Client: What is the starting design, and how does it sit on its target?

Consultant: It is a 90-residue helical minibinder against a TonB-dependent receptor from Bacteroidales, possibly a single domain of it.

Target sequence: MISGRVISTEKEVVDFATVYLKGTSYGCSTNEKGLYHIQAPAGEYTLVVTAVGYKTVERKVRLIADDRVKENLVIAPLVTELGEVTVTTSGVSESINPHSMP

Starting design: NNLRRRRDRELKRSVIKILRKIQKFADEEIFSKKDRDKKKIREKFKELMDEIEKLLNEARSMKTKLARRLAALLEQAIEELETFFRIATQ

The predicted pose of the binder on its target:
């Protein structure tokens, strides 16, 4: 099993994230605390975390049978020419709040 | 004026709703342990893509900084939805 928490580089919980093993159907969304857990067979995988408003991160991981692997993931806000663009956990949010750009 | 800010808030609310729908699609159809119903997956993918494209067109027609930022999020959402669809139809 792989489990952990997804946070932003600004130490915010990211609950709009999806964490999955690349090329497989093993994955899940993070909960309201940014926690995830994935059950998968033993093997070597690439763990992918995606969240709209954030850059995708990939991490190589190895699963051993009947073992528990902890992978805490840090993701950075997506930066456009207009500044940072993020989406929060509150649902109806005014926190799409990139920096002002000249 | 207040009408422009109202349009921005309504667009933002709609974008957040579609992002949650994409997560639900991924949780229920892609990453569940159930056998996949490819016809249902294709239908849901089309529904979600159509909804995203409508919101993207609306965002691009608006001249606010928030609308342009929301358009960028919608473009990323399209890429994520396409990725989930590829996983489901392999």
């Amino acid at each position: 099993m792989i489990s952990g928490r997804v946070i932003s580089t600004e130490k915010e919980v990211v609950d709009f994230a999806t964490v999955y093993l690349k090329g497989t159907s093993y994955g899940c969304s993070t909960n309201e605390k940014g926690l995830y857990h994935i059950q998968a067979p033993a093997g070597e995988y690439t763990l992918v975390v995606t969240a709209v408003g954030y850059k995708t991160v990939e991490r190589k991981v190895r699963l051993i049978a009947d073992d528990r692997v902890k992978e805490n993931l840090v993701i950075a806000p997506l930066v456009t020419e207009l500044g940072e663009v993020t989406v929060t956990t509150s649902g109806v949010s005014e926190s799409i709040n990139p920096h002002s750009m000249p | 004026n207040n009408l422009r800010r109202r349009r921005d808030r309504e667009l933002k609310r709609s974008v957040i709703k579609i992002l949650r729908k994409i997560q639900k699609f991924a949780d229920e159809e892609i990453f569940s342990k159930k056998d996949r119903d490819k016809k249902k997956i294709r239908e849901k993918f089309k529904e979600l893509m159509d909804e995203i494209e409508k919101l993207l067109n609306e965002a691009r027609s608006m001249k606010t900084k928030l609308a342009r930022r929301l358009a960028a999020l919608l473009e990323q959402a399209i890429e994520e939805l396409e990725t989930f669809f590829r996983i489901a139809t392999q």

The structures and the effects on binding are all computational calls, with nothing measured. The binder's helix 1 runs past the target's F16 and S29 to a patch around Y20. Helix 3 lies over the target's V52, reaching L82 at one end and Y20 at the other. Each trial mutates the parent, meaning the best binder so far.

Client: What does L73I do?

Consultant: Predicted affinity falls sharply. Leucine packs against the target's V52, V85 and I96, while isoleucine keeps only V52 and the binder shifts. Branching closer to the backbone probably spoils the fit.

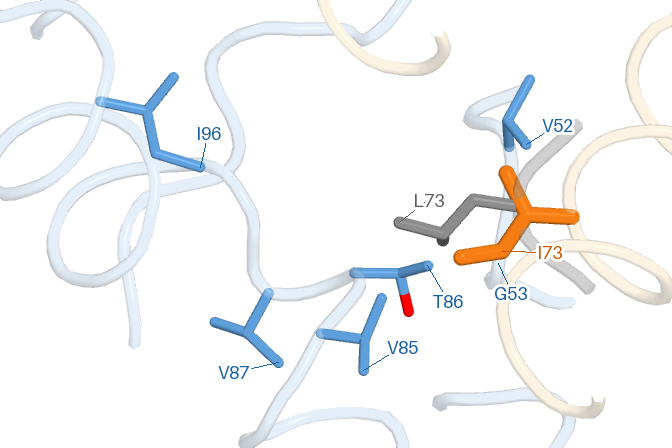
L73I near target V52, V85 and I96, with the old side chain gray, the new one orange and target residues blue. Only one of the repeated predictions is pictured each time, with dashes for its possible hydrogen bonds; a bond that most other predictions lack is treated as absent in the text.

Client: How about I30Q/R68F?

Consultant: The pair ranks far lower. In the parent, I30 grazes the target's S25 and R68 rests on its L82. The variant has no reliable placement, and neither mutation can be singled out.

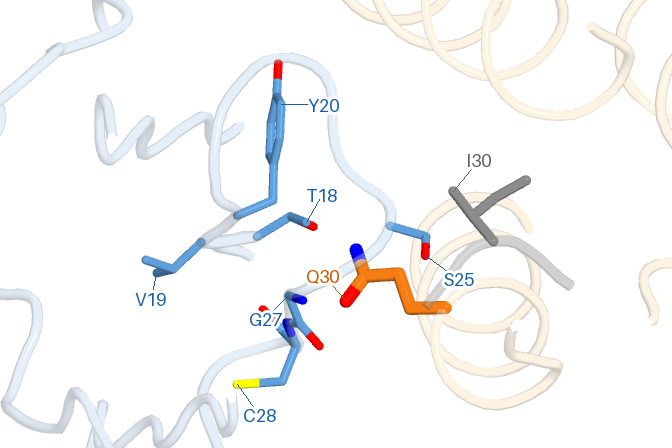
I30Q, overlaid on the parent's pose, near target Y20 and S25.

Client: And I87L?

Consultant: This is expected to be a stronger binder, and it becomes the parent. Leucine keeps the contact with target Y20 and trades S25 for G23. The binder's I30 now packs on target S25, and its F31 adds target C28, suggesting that leucine's shape lets this end settle more snugly.

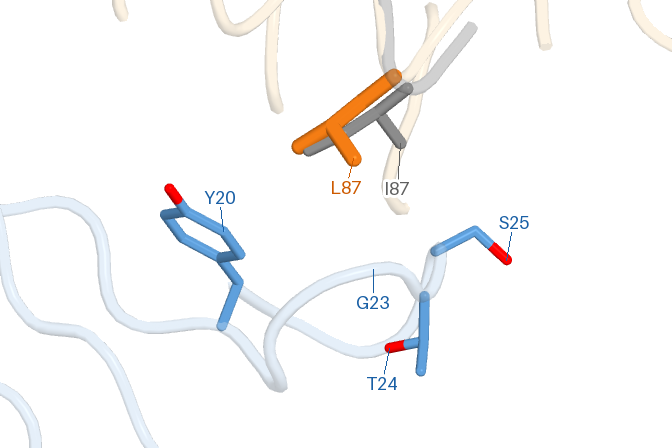
I87L beside target Y20, G23 and S25.

Client: What happens with R20M?

Consultant: Predicted affinity holds level, so the parent stays. Methionine still lies against the target's F16 but gives up arginine's hydrogen bond to the target's T89 backbone. That bond appears dispensable.

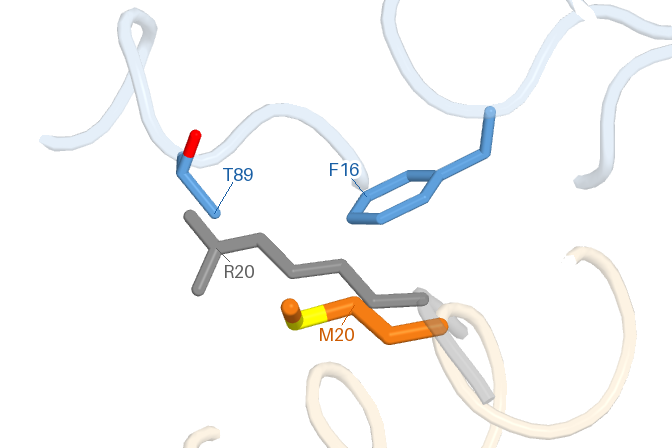
R20M beside target F16 and T89.

Client: And R20L at the same position?

Consultant: It is inferior by the score. Leucine touches target F16 and P98 and also lacks the T89 bond. Since methionine loses that bond harmlessly, I infer that a long, flexible chain suits this spot better than a branched one.

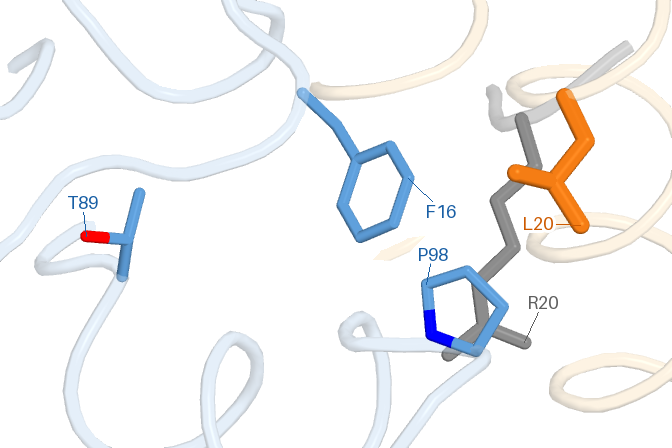
R20L with target F16, T89 and P98.

Client: What about D27Y/A77S?

Consultant: It is much less likely to bind, by the model, which finds no convincing pose. D27 hydrogen-bonds to both the side chain and backbone of target S29, an arrangement bulky tyrosine could hardly copy. But A77, at the edge of target V52, changes too, so the cause is uncertain.

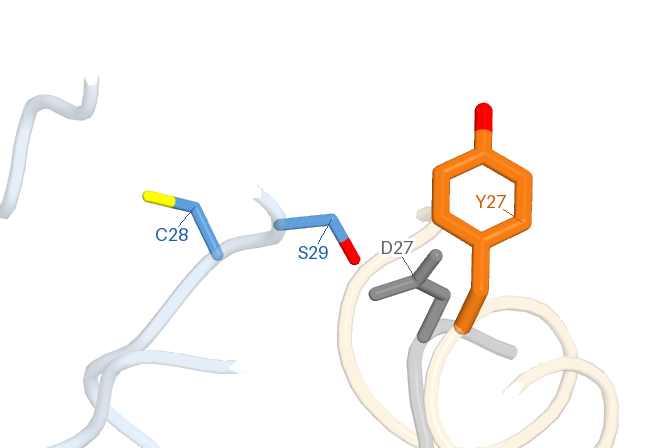
D27Y beside target C28 and S29.

Client: How does I16R/I30V fare?

Consultant: Predicted affinity rises, and both mutations carry forward. Arginine gives up isoleucine's packing on target V87 and only brushes target F16 and G91, while valine keeps the contact with target S25. The binder's R36 gains a hydrogen bond to that serine, though its L19 loses target V87 and its E80 loses a bond to target T50. These contacts don't clearly explain the gain or say which mutation supplies it.

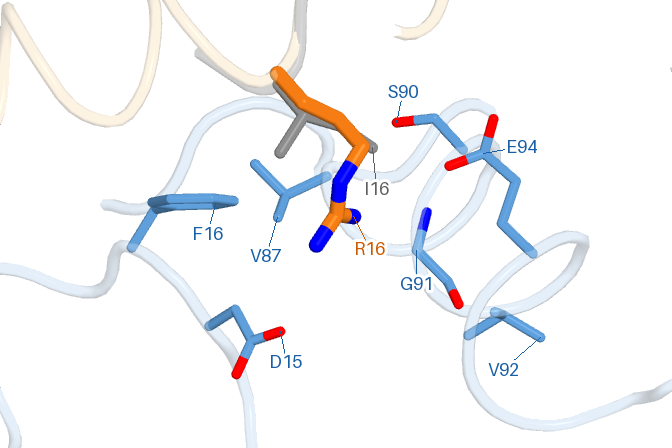
I16R near target D15, F16, V87 and G91.

Client: What comes of F31Y/L73F?

Consultant: A far weaker binder is expected, with no dependable pose. F31 nestles against the target's T18, Y20 and the stretch from S25 to C28, while L73 sits on its V52 and V85. An added hydroxyl at one site or a ring at the other could crowd the interface.

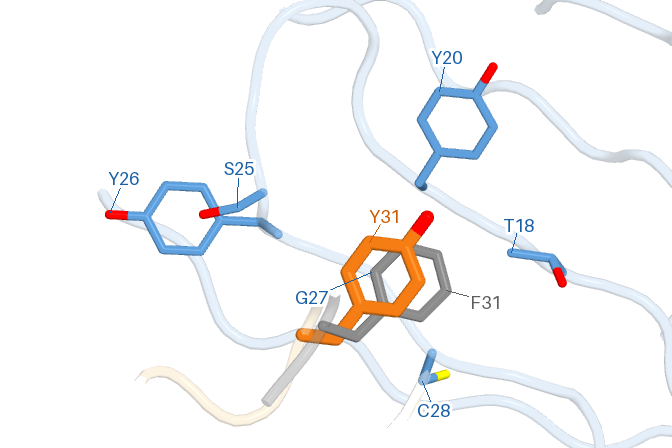
F31Y among target T18, Y20 and S25 to C28.

Client: And F31T alone?

Consultant: That ranks far lower, and the binder cannot be placed with confidence. Small, polar threonine presumably cannot cover the broad patch around target Y20 that the phenyl ring fills.

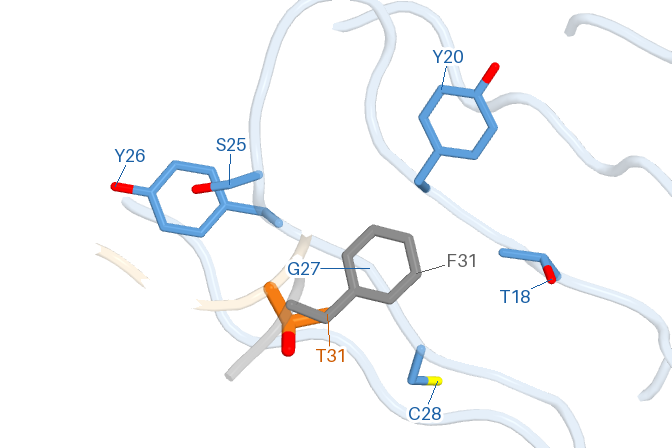
F31T, overlaid on the parent's pose, near target T18, Y20 and G27.

Client: What does R36K do?

Consultant: The ranking hardly moves, and the parent stands. In this binder loop, arginine hydrogen-bonds to target S25, whereas lysine finds no lasting partner. The bond seems to contribute little.

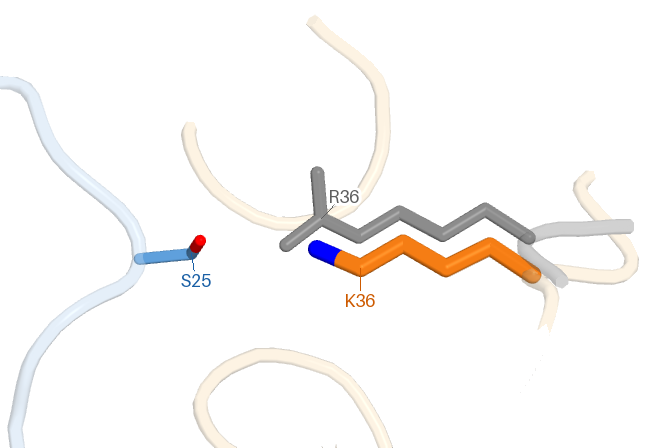
R36K near target S25.

Client: How about R69Q/E80I?

Consultant: It is about even by the score, so neither mutation is kept. Glutamine loses arginine's contact with target L82, while isoleucine packs on target V52, which glutamate only skims. The binder's F31 also loses target C28, and its Q76 loses a bond to the target's A51 backbone. Gains and losses may cancel.

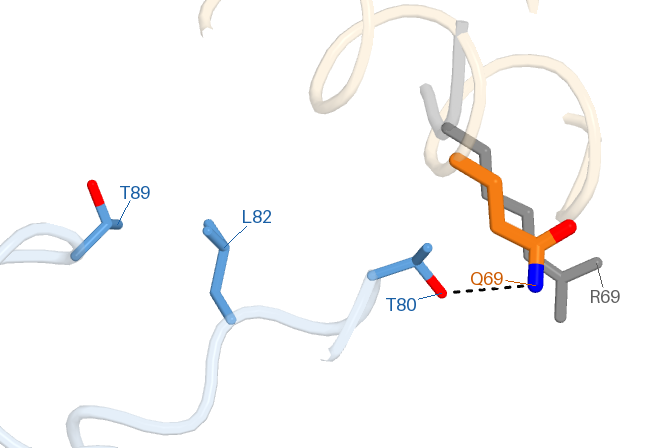
R69Q near target T80 and L82.

Client: And L19M?

Consultant: Predicted affinity falls. Methionine keeps leucine's contacts with target F16 and V52 and adds V87, while the binder's R36 loses its bond to target S25. That bond already looks unimportant, so the contacts leave the drop unexplained.

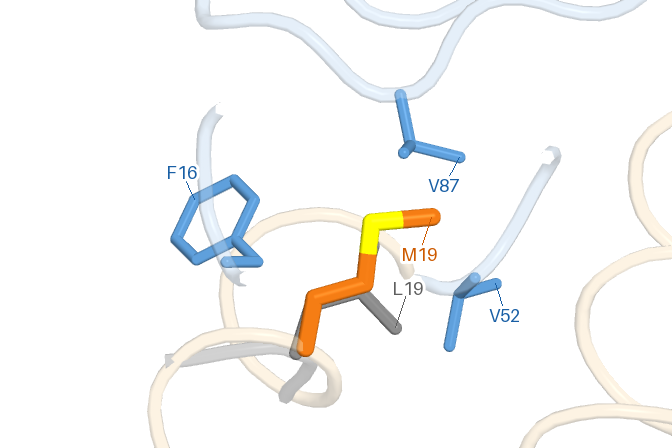
L19M among target F16, V52 and V87.

Client: What happens with F84Y?

Consultant: By the model, binding becomes much less likely. Phenylalanine packs on target T18 and Y20. Tyrosine gains a hydrogen bond to T18 but leaves Y20, and the binder's L19 loses target F16. Accommodating the hydroxyl probably costs more in packing than the bond returns.

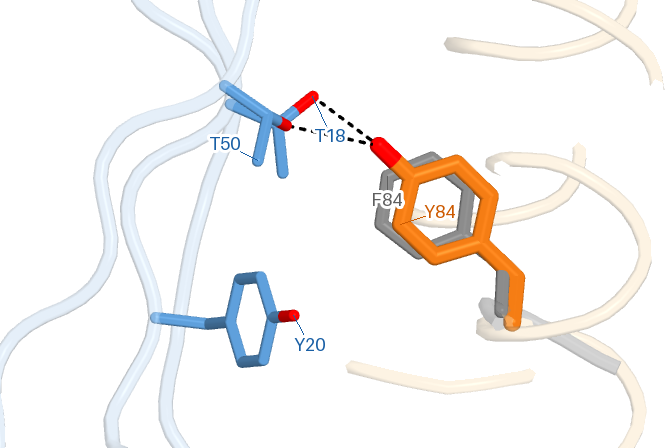
F84Y with target T18, Y20 and T50.

Client: What about R16A/A77L?

Consultant: It is far inferior by the score and has no trustworthy pose. In the parent, R16 lightly touches target F16 and G91, and A77 just meets target V52. Leucine may be too large there, but the removal of arginine could also matter.

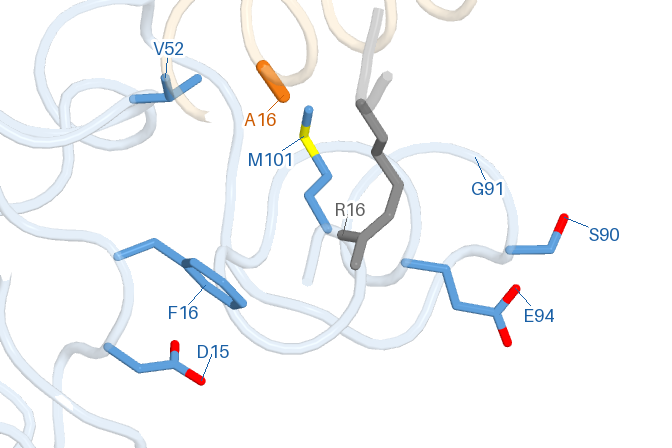
R16A near target D15, F16 and G91.

Client: And R20M/E80I together?

Consultant: The combination ranks higher and becomes the parent. Methionine stays on target F16, and both I80 and A77 of the binder now pack on target V52. That comes despite lost contacts from binder V30, F31 and Q76 to target S25, C28 and A51, respectively. Replacing a charge with hydrocarbon beside a valine makes chemical sense, but each mutation has appeared in a neutral trial, so the credit stays with the pair.

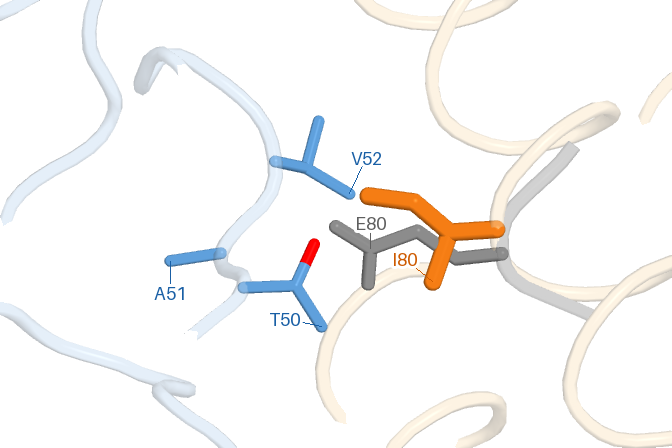
E80I beside target T50, A51 and V52.

Client: What does A72I do?

Consultant: Predicted affinity is essentially unchanged, and alanine stays. Alanine grazes target T80, and isoleucine merely grazes L78 and V79 instead. The binder's R36, R69 and L73 lose contacts with target S25, L82 and V85, respectively, at no clear net cost.

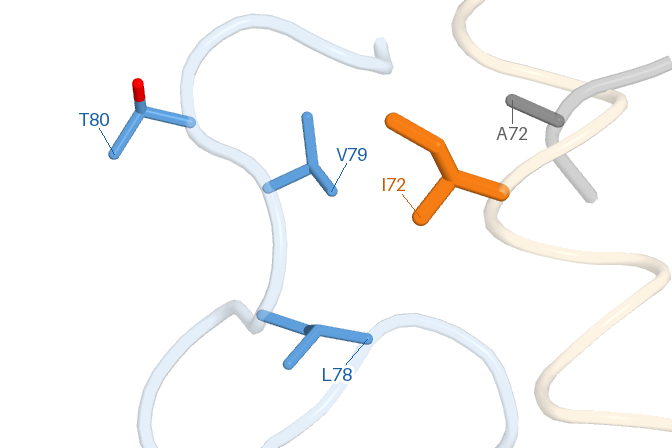
A72I near target L78, V79 and T80.

Client: How does L19A fare?

Consultant: It is superior by the score and is carried forward. Alanine still touches target F16 and V52 but releases V87. The binder's V15 now packs on that valine, and its R16 hydrogen-bonds to the valine's backbone. Binder V30 regains target S25, while R36 loses its bond there and Q76 and A77 ease off target V52. The small side chain may let the target's V87 loop approach helix 1, which would also fit methionine's poorer showing.

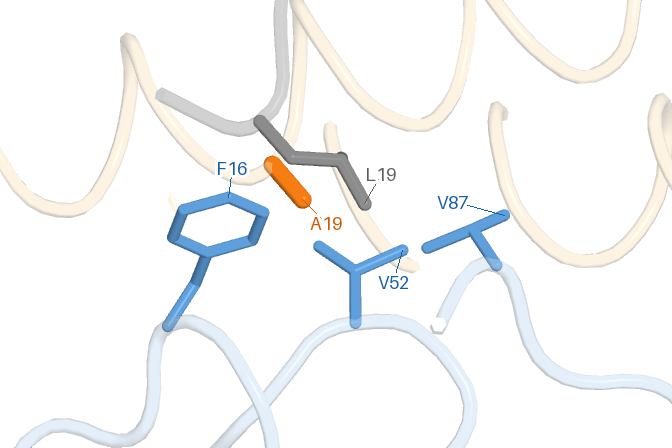
L19A among target F16, V52 and V87.

Client: What about K12R/A77I?

Consultant: This is expected to be a weaker binder. Arginine reaches target S95, where lysine brushes T86 and V87. Isoleucine packs on target V52, and binder Q23 gains a bond to the target's F16 backbone. However, the binder's V15 and R16 both let go of target V87, and R16 loses its salt bridge to target D15. Those losses may explain the drop, though either mutation could cause them.

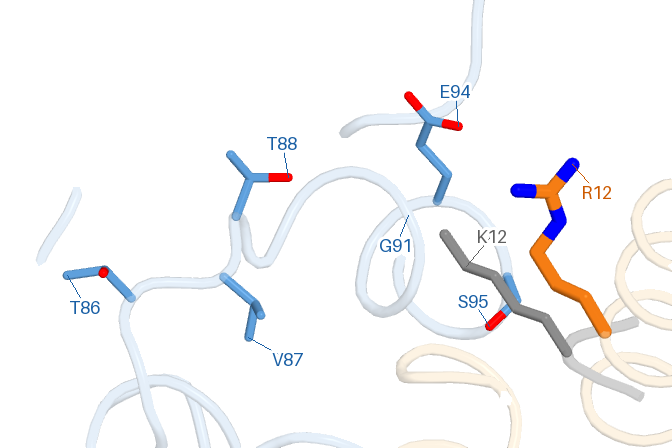
K12R near target T86, V87 and S95.

Client: And V30Q/L66F?

Consultant: Predicted affinity drops. Glutamine only skims target Y20, T24 and S25, where valine packs on S25, and phenylalanine swaps leucine's faint contact with target V85 for one with S93. Again the binder's V15 and R16 release target V87, and its L73 loses target G53. The two mutations' effects cannot be separated.

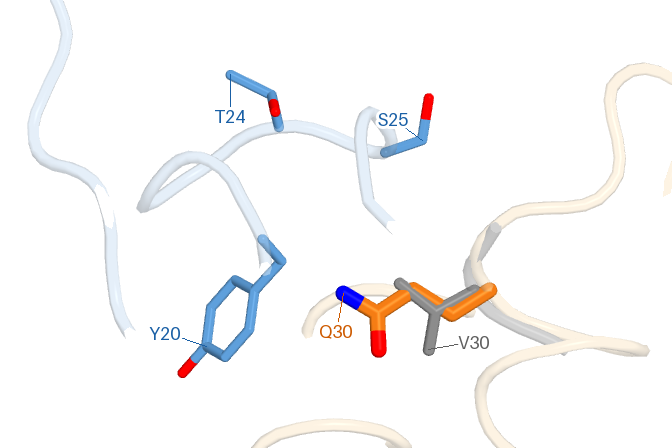
V30Q near target Y20, T24 and S25.

Client: Which design is best overall?

Consultant: The one carrying I16R/L19A/R20M/I30V/E80I/I87L. It ranks far higher than the start, and its modelled interface is confident.

Final design: NNLRRRRDRELKRSVRKIAMKIQKFADEEVFSKKDRDKKKIREKFKELMDEIEKLLNEARSMKTKLARRLAALLEQAIEILETFFRLATQ

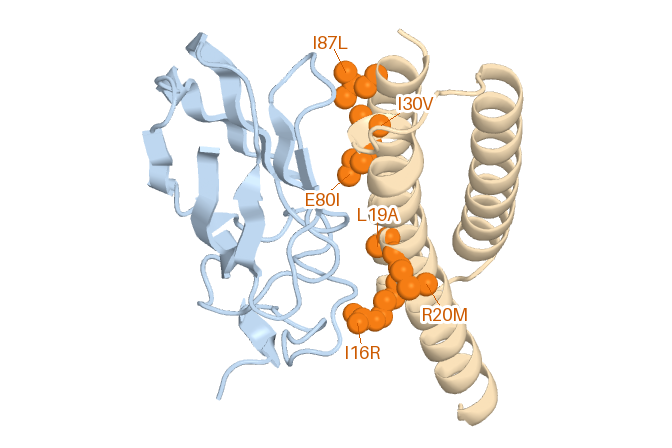
The final complex, with the target pale blue, the binder pale orange and side chains that differ from the start as orange spheres.

Client: So what does this target want from a binder?

Consultant: The predictions favor nonpolar side chains of the right shape. Around target T18 and Y20, that means phenylalanine at binder positions 31 and 84 and leucine at 87. Around target V52, it means leucine at 73 and a small alanine at 19, with isoleucine at 80 favored alongside methionine at 20, which rests on target F16.

Polar contacts frame this packing, though their individual worth is untested. The binder's D27 bonds to target S29, Q23 to the backbone of target A17, Q76 to the backbone of target G53 and Y54, and R16 to target D15 and the V87 backbone. Binder R68 and R69 lie against target L82.

The predictions argue against threonine at binder position 31, tyrosine at 84, isoleucine at 73, methionine at 19 and leucine at 20. Replacing A77 or putting glutamine at 30 also looks risky, though those changes appear only in pairs. An extra contact or hydrogen bond is not favored when it disturbs the packing around it.